# A nanobody against a YokE-like PH domain

The binder covers a stretch of strands and loops on a YokE-like PH domain-containing protein from Bacillota, where aromatic and aliphatic side chains lie beside a cluster of acidic ones. All structures and binding outcomes here are computational predictions, not measurements.

Target sequence: MQVDINHPVIAISASLKFFQLQTVSGQLILLDDRIIFKSLETMQIGNIKETFLFTDIKSLKTGFSLSPFRITIMDHDGETWIFDQVHRKDAKKFVELYHAIT

Starting nanobody (VHH): QVQLVESGGGMVQPGGSLRLSCAASGFRIGRRLMSWVRRAPGKGPEWVSTISGDDDSTSYADSVKGRFTISRDNAKNTLYLQMNSLKPEDTALYYCARAISSDKGYLYLHWGQGTQVTVSS

The two are predicted to dock like this:
């Protein structure tokens, strides 16, 4: 099945969190049946594209702390993905739209 | 919480063998990229080997090809590194890591604490 990231439900800026506070900036992209993280290209890191099928997602949550917000995706195997540096309005809208679709 | 715990390191003479284990908890290692990375004294991290999540294809640094074998047991949720024909330059702290791929190499979401391998006469 070919994915059309050019026509998303919503796309927001977010940074994928790695070990020891390292982050990679990119976009968190909501489609009809999946979420994609696509990194901004850098010479040092290159391109990252990670796909989270809705059927693999156990939970999608926003953080409780002040701005900037985070979105956390947990899959059914227990693996947790943290997306930091999300603007509050974007985080709220993303989660709202995700739950409307699912 | 994700946890990776390495074991099986030790002291061995050149030409000897060791088998490293990495017990994973908090996620299933099947379908995921998993790597071994080592840090020798006075050096930065060096990629050793990766096993692919999709088809269990394997890759190795040139310095270890033909001597080391990465494998995993999904039922035990454990990653392995069989190290044969060990050389003094293999002396390092060996880490198990959960990796993701970019077009320029691997990035590591989680690391273990490492297990020490020492190869000396």
């Amino acid at each position: 099945m070919q994915v059309d990231i050019n026509h998303p439900v919503i796309a927001i800026s977010a940074s994928l969190k790695f070990f020891q506070l390292q982050t990679v900036s990119g976009q968190l992209i909501l489609l009809d049946d999946r979420i994609i993280f696509k990194s901004l290209e850098t010479m040092q890191i290159g391109n990252i594209k990670e796909t989270f099928l809705f059927t693999d997602i156990k939970s999608l949550k926003t953080g409780f702390s002040l701005s900037p917000f985070r979105i956390t995706i947990m899959d059914h195997d227990g693996e947790t993905w943290i997306f930091d540096q999300v603007h509050r309005k974007d985080a709220k809208k993303f989660v709202e739209l995700y739950h409307a679709i699912t | 919480q994700v946890q990776l715990v390495e074991s099986g390191g030790g002291m061995v003479q050149p030409g000897g063998s060791l088998r490293l284990s990495c017990a994973a908890s908090g996620f299933r290692i099947g379908r995921r990229l998993m790597s071994w990375v080592r840090r020798a004294p006075g050096k930065g991290p060096e990629w050793v080997s990766t096993i692919s999540g999709d088809d269990d294809s394997t890759s190795y640094a040139d310095s270890v090809k033909g001597r080391f074998t990465i494998s995993r047991d999904n039922a035990k949720n454990t990653l392995y590194l069989q190290m044969n024909s060990l050389k003094p330059e293999d002396t390092a702290l060996y880490y198990c890591a959960r990796a993701i791929s970019s077009d320029k190499g691997y990035l590591y979401l989680h690391w273990g604490q490492g297990t020490q391998v020492t190869v000396s006469s």

Numbering runs sequentially along each chain, without an antibody scheme. Each candidate carries edits to the binder and is compared with the reference, the best design so far, initially the starting nanobody.

## Candidate 1

I100->L and L109->I exchange isomers in CDR3. Both original residues touch target F18 and W81, and I100 also reaches target I48 and E50. The pair is predicted to weaken binding. No reliable placement emerges, but since hydrophobicity hardly changes, side-chain shape probably matters.

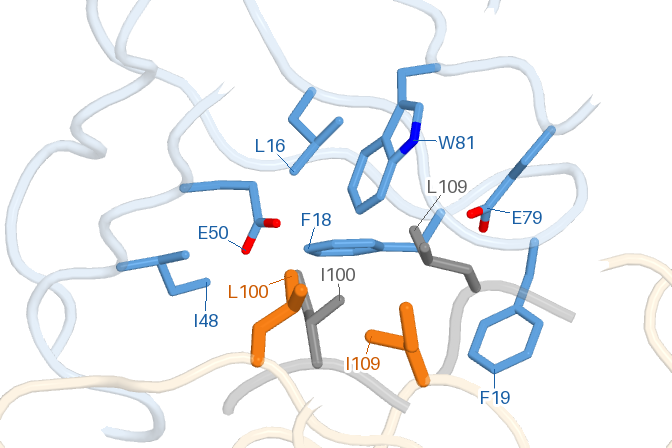
I100->L and L109->I near target F18, I48 and W81, with old side chains gray, new ones orange and target residues blue. The close-ups each come from a single predicted structure, whose polar contacts are dashed; the text follows the consensus of the predictions, so the two can differ.

## Candidate 2

F27->L alters a CDR1 contact with target E79. In CDR3, K104->N, L107->W and L109->P replace residues that together cover target F18, I45, G46, I48 and W81. The combination is predicted to be severely damaging, and its contacts are uncertain. Tryptophan may crowd the interface and proline may distort the loop.

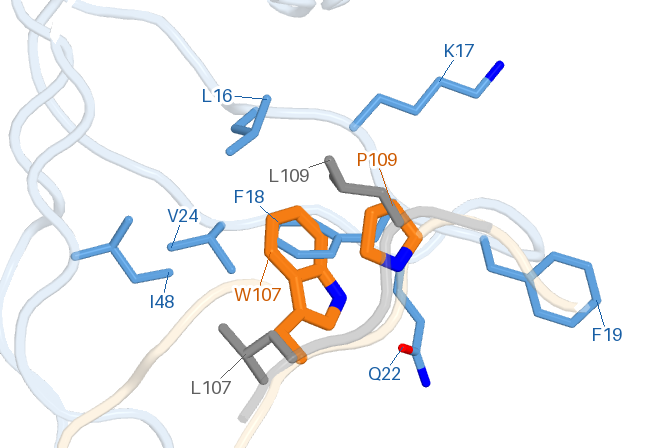
L107->W and L109->P, laid onto the earlier design's pose, near target F18, F19 and I48.

## Candidate 3

The edits are G26->N, R28->N, R98->H and S101->M. R28 rests against target D77 and R98 forms a salt bridge with target E79, while G26 and S101 only graze the surface. Binding is predicted to weaken greatly. The complex is poorly defined, though losing two positive charges beside acidic residues is a plausible cause.

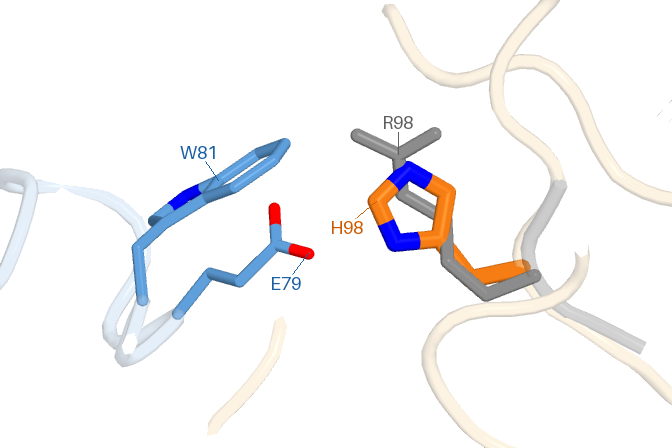
R98->H with target E79 and W81.

## Candidate 4

F27->Y, R28->K and R31->L change CDR1 residues lying by target D77 and E79, while R98->Q replaces the CDR3 partner of E79. Together they are predicted to be very harmful, leaving no dependable binding geometry. Glutamine cannot keep the salt bridge, although the CDR1 edits may share the blame.

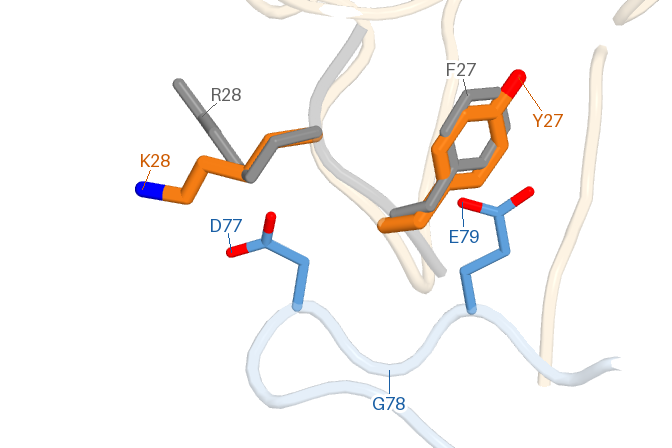
F27->Y and R28->K beside target D77, G78 and E79.

## Candidate 5

R32->N replaces the CDR1 arginine that pairs with target D75, D77 and E79. I100->G removes the side chain touching target F18, I48, E50 and W81. The prediction is a large weakening of binding. New contacts cannot be assigned, but the binder probably sacrifices both charge pairing and hydrophobic burial.

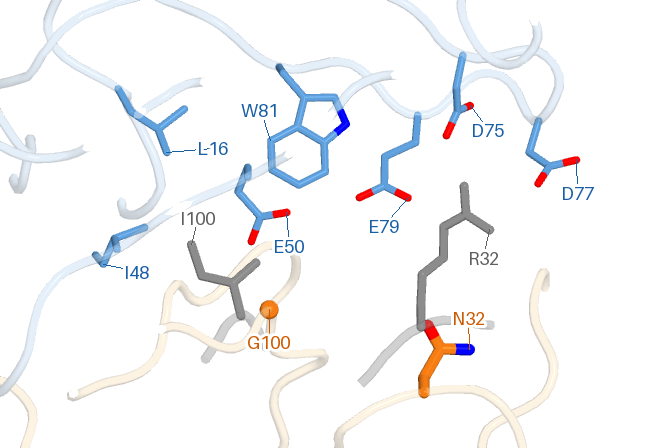
I100->G and R32->N with target I48, D75, D77, E79 and W81.

## Candidate 6

S102->G removes a CDR3 hydroxyl at a position that hydrogen-bonds to the backbone of target I45, and L109->I reshapes the contact with target F18 and W81. This pair is predicted to be harmful. With the binder's position uncertain and the edits made together, the effect of glycine stays unresolved.

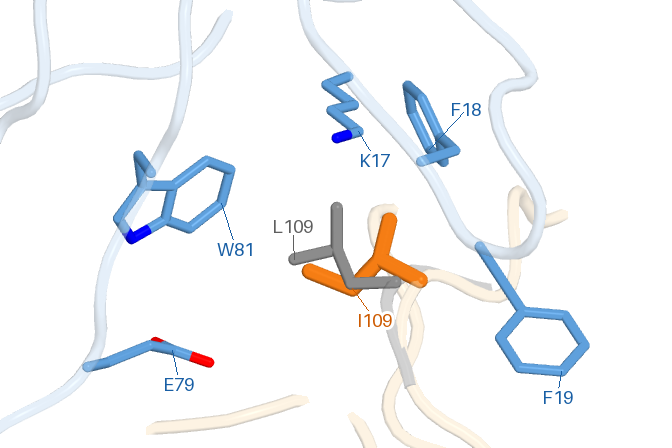
L109->I, laid onto the earlier design's pose, near target F18, F19 and W81.

## Candidate 7

L109->I now stands alone, changing the leucine that lies against target F18 and W81. It is predicted to weaken binding, and no trustworthy arrangement results. Branching nearer the backbone may fit poorly in this version of CDR3, which could also account for candidates 1 and 6.

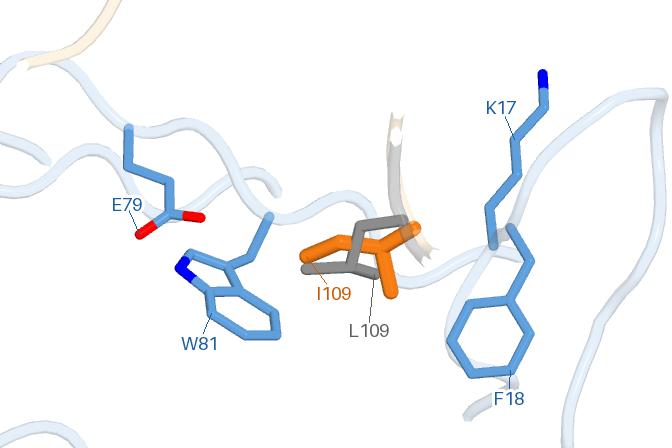
L109->I with target K17, F18, E79 and W81.

## Candidate 8

R28->H and K104->W put rings in place of basic residues that touch target D77 and the target's I45 and G46, respectively. The edits are predicted to be damaging. The contacts are too uncertain to explain this, though reduced positive charge may lessen attraction to an acidic site.

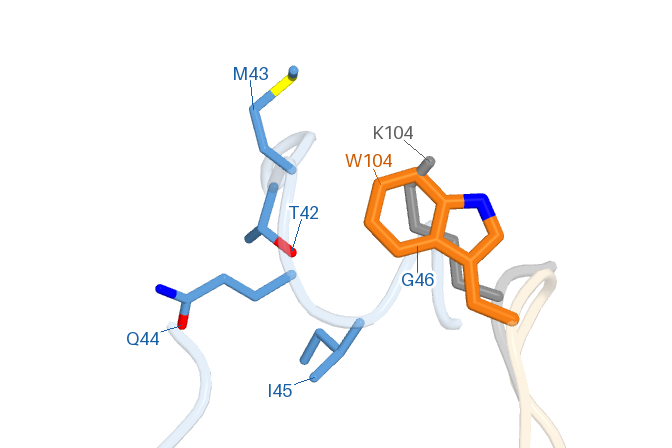
K104->W beside target M43, Q44, I45 and G46.

## Candidate 9

G26->K adds a positive charge where glycine skims target D77, G78 and E79, and R98->E reverses the charge paired with E79. Weaker binding is predicted, without a settled orientation. Glutamate probably repels its former partner, and the added lysine does not appear to make up for it.

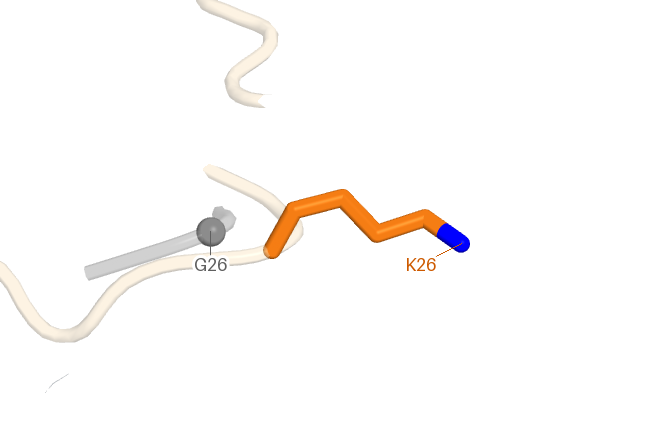
G26->K, with no target residue close enough to be drawn.

## Candidate 10

Y108->F removes the hydroxyl from a CDR3 residue in light contact with target F18 and F19. The edit is predicted to be harmless but brings no gain, so it is not kept. Phenylalanine only brushes target F18, suggesting that the hydroxyl contributes little.

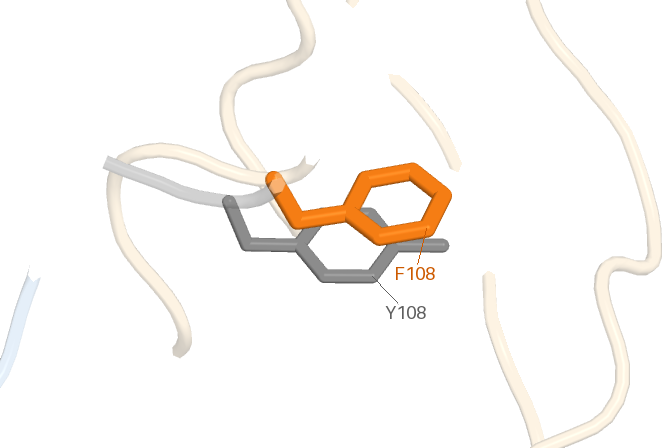
Y108->F, with no target residue near enough to appear.

## Candidate 11

G30->S changes a CDR1 residue with no consistent target contact, alongside L109->I at target F18 and W81. The result is predicted to be harmful, and the binder cannot be placed with confidence. L109->I alone behaves similarly, so serine offers no evident rescue.

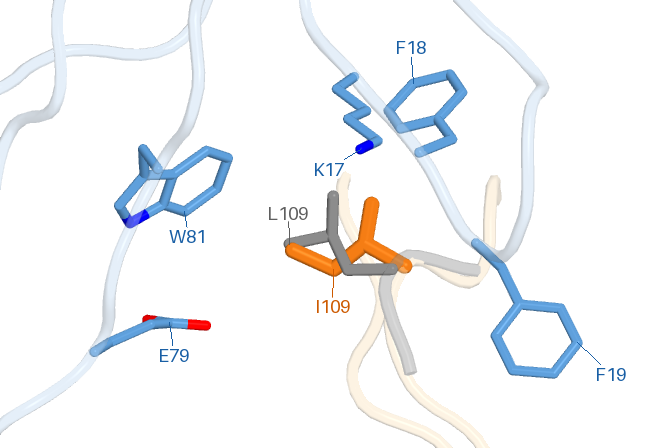
L109->I near target F18, F19 and W81.

## Candidate 12

I100->V trims one carbon from the side chain touching target F18, I48, E50 and W81. This is predicted to strengthen binding, and the candidate becomes the reference. Valine keeps those contacts, while binder Y108 gains a backbone-to-backbone hydrogen bond with target F19. The smaller residue, still beta-branched, may let CDR3 settle closer to the target strand.

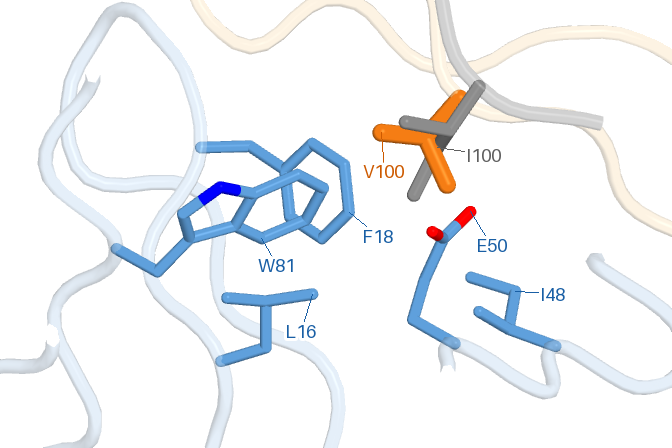
I100->V among target F18, I48, E50 and W81.

## Candidate 13

G26->L, at the fringe of the acidic cluster, accompanies D103->L, L107->F and Y108->V in CDR3. D103 hydrogen-bonds to target N47, L107 lies against target F18, I45 and I48, and the Y108 backbone pairs with target F19. The set is predicted to be highly damaging. No clear binding mode remains; lost polar bonding at 103 and extra bulk at 107 are possible causes.

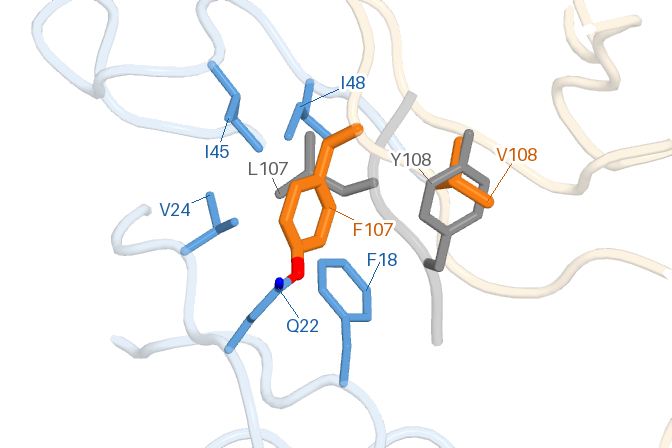
L107->F and Y108->V near target F18, I45 and I48.

## Candidate 14

S102->A replaces the serine bonded to the backbone of target I45. K104->Y replaces a lysine that touches target M43, I45 and G46 and hydrogen-bonds to the M43 backbone. The pair is predicted to be advantageous, and both edits join V100 in the reference.

A102 now rests against target I45. Binder D103 and Y104 both form backbone-to-backbone hydrogen bonds with I45, although D103 loses a hydrogen bond to target N47. Better main-chain pairing with this target loop may explain the gain, which cannot be assigned to either edit alone.

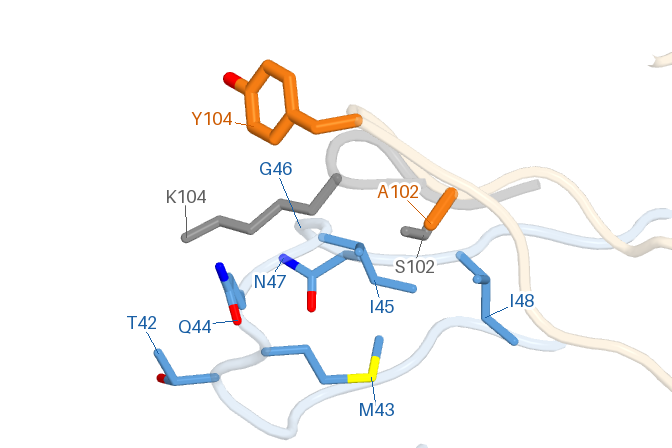
K104->Y and S102->A along target M43, I45, G46 and N47.

## Candidate 15

R32->K changes the partner of target D75, D77 and E79. It comes with L33->E in CDR1 and D54->S in CDR2, where neither old residue has a lasting target contact, and S101->E, where serine grazes target I48 and E50. The combination is predicted to be helpful and becomes the reference.

K32 keeps the salt bridges and also lies against target E79. Binder F27 gains contact with target G78, R98 settles against target E79, and R28 forms a backbone hydrogen bond with target D77. E33 and S54 stay clear, and E101 only skims target I48. A closer fit around the acidic cluster seems likely, though any of the edits could contribute.

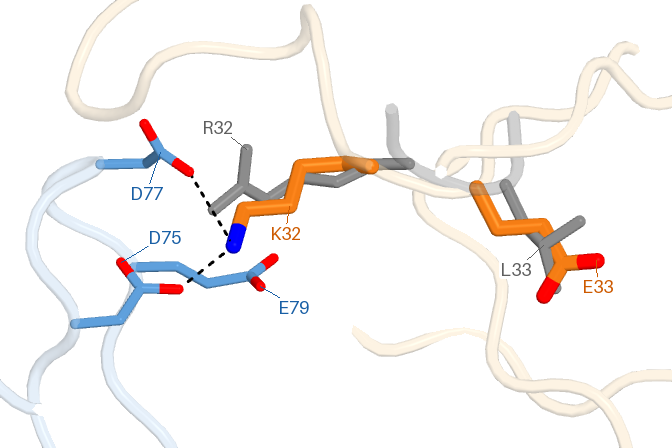
R32->K and L33->E with target D75, D77 and E79.

## Candidate 16

V100->F puts an aromatic ring where valine meets target F18, I48 and W81. Binding is predicted to weaken sharply. Phenylalanine touches the same residues plus target E50, so lost partners do not explain the result. Since valine also outperforms isoleucine, the space probably suits a compact side chain.

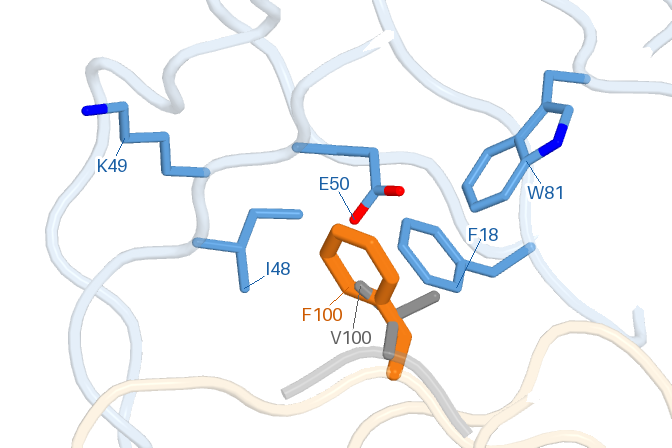
V100->F among target F18, I48, E50 and W81.

## Candidate 17

L109->I is made in the current reference, where leucine still touches target F18 and W81. Here it is predicted to be tolerated, with no advantage, and leucine stays. Isoleucine keeps both partners, while binder F27, R98 and V100 lose close packing with target G78, E79 and F18, respectively. The contrast with candidate 7 suggests that the edits kept since then help the interface absorb a change of shape.

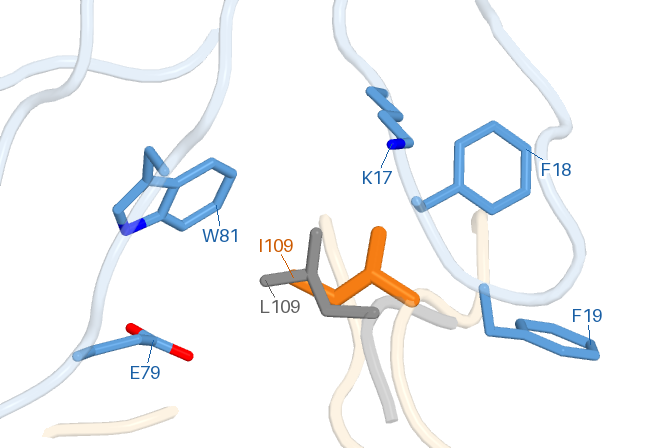
L109->I beside target F18, E79 and W81.

## Candidate 18

K32->R and Y104->K restore starting residues, where K32 pairs with the acidic cluster and Y104 touches target I45 and G46. The reversal is predicted to be harmful. The salt bridges and the backbone bond to I45 survive, but packing against target G46, G78 and E79 diminishes, and binder R28 loses its backbone bond to target D77. Close fit appears to matter beyond charge pairing.

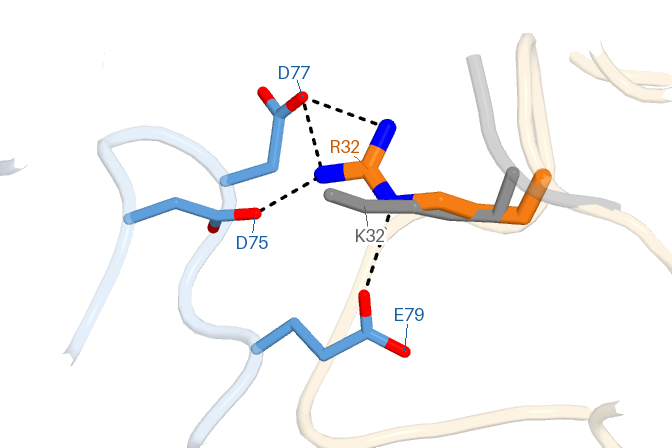
K32->R facing target D75, D77 and E79.

## Candidate 19

F27->I, R28->Y and R31->G replace CDR1 residues that engage target D77, G78 and E79, including a salt bridge from R31 to D77. A102->K enlarges the residue against target I45. These edits are predicted to be severely damaging, and the geometry becomes unreliable. Lost charge pairing and crowding at 102 are both plausible reasons.

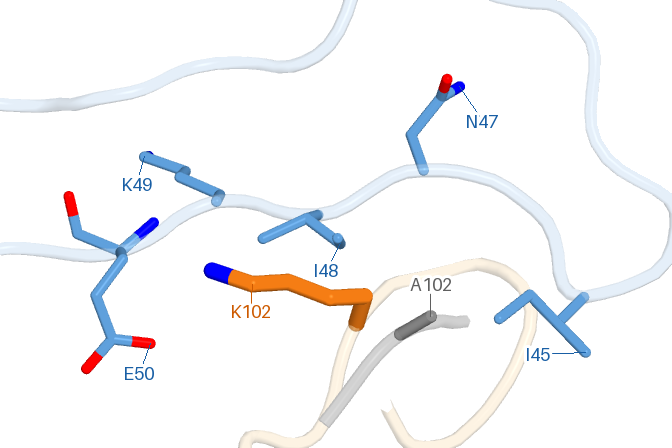
A102->K, laid onto the earlier design's pose, near target I45, N47, I48 and E50.

## The resulting design

Candidate 15 is the best overall, carrying R32->K, L33->E, D54->S, I100->V, S101->E, S102->A and K104->Y. It is predicted to bind far better than the starting nanobody, with moderate confidence in the modelled interface.

Final sequence: QVQLVESGGGMVQPGGSLRLSCAASGFRIGRKEMSWVRRAPGKGPEWVSTISGSDDSTSYADSVKGRFTISRDNAKNTLYLQMNSLKPEDTALYYCARAVEADYGYLYLHWGQGTQVTVSS

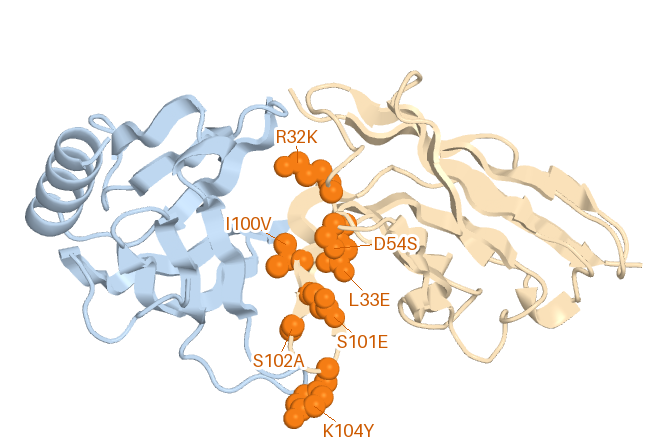
The whole final complex, with the target pale blue, the binder pale orange and side chains that differ from the start as orange spheres.

## What this target wants from a binder

The predictions favor positive charge facing target D75, D77 and E79, supplied by binder R28, R31, K32 and R98, with F27 alongside. Every candidate that removes one of these charges fares worse, although each also carries other edits.

Against target F18, I48 and W81, they favor aliphatic side chains of closely matched size: valine at binder position 100 and leucines at 107 and 109, with framework W111 against target F19. Phenylalanine at 100 is strongly disfavored, and tolerance of isoleucine at 109 depends on the surrounding sequence.

They also favor backbone pairing, from binder D103 and Y104 to the target's I45 to N47 loop, from Y108 to target F19, and from R28 to target D77. Small alanine at 102 together with tyrosine at 104 suits this arrangement. The changes to avoid, on these predictions, are stripping charge from the basic patch and adding bulk to the hydrophobic center of CDR3.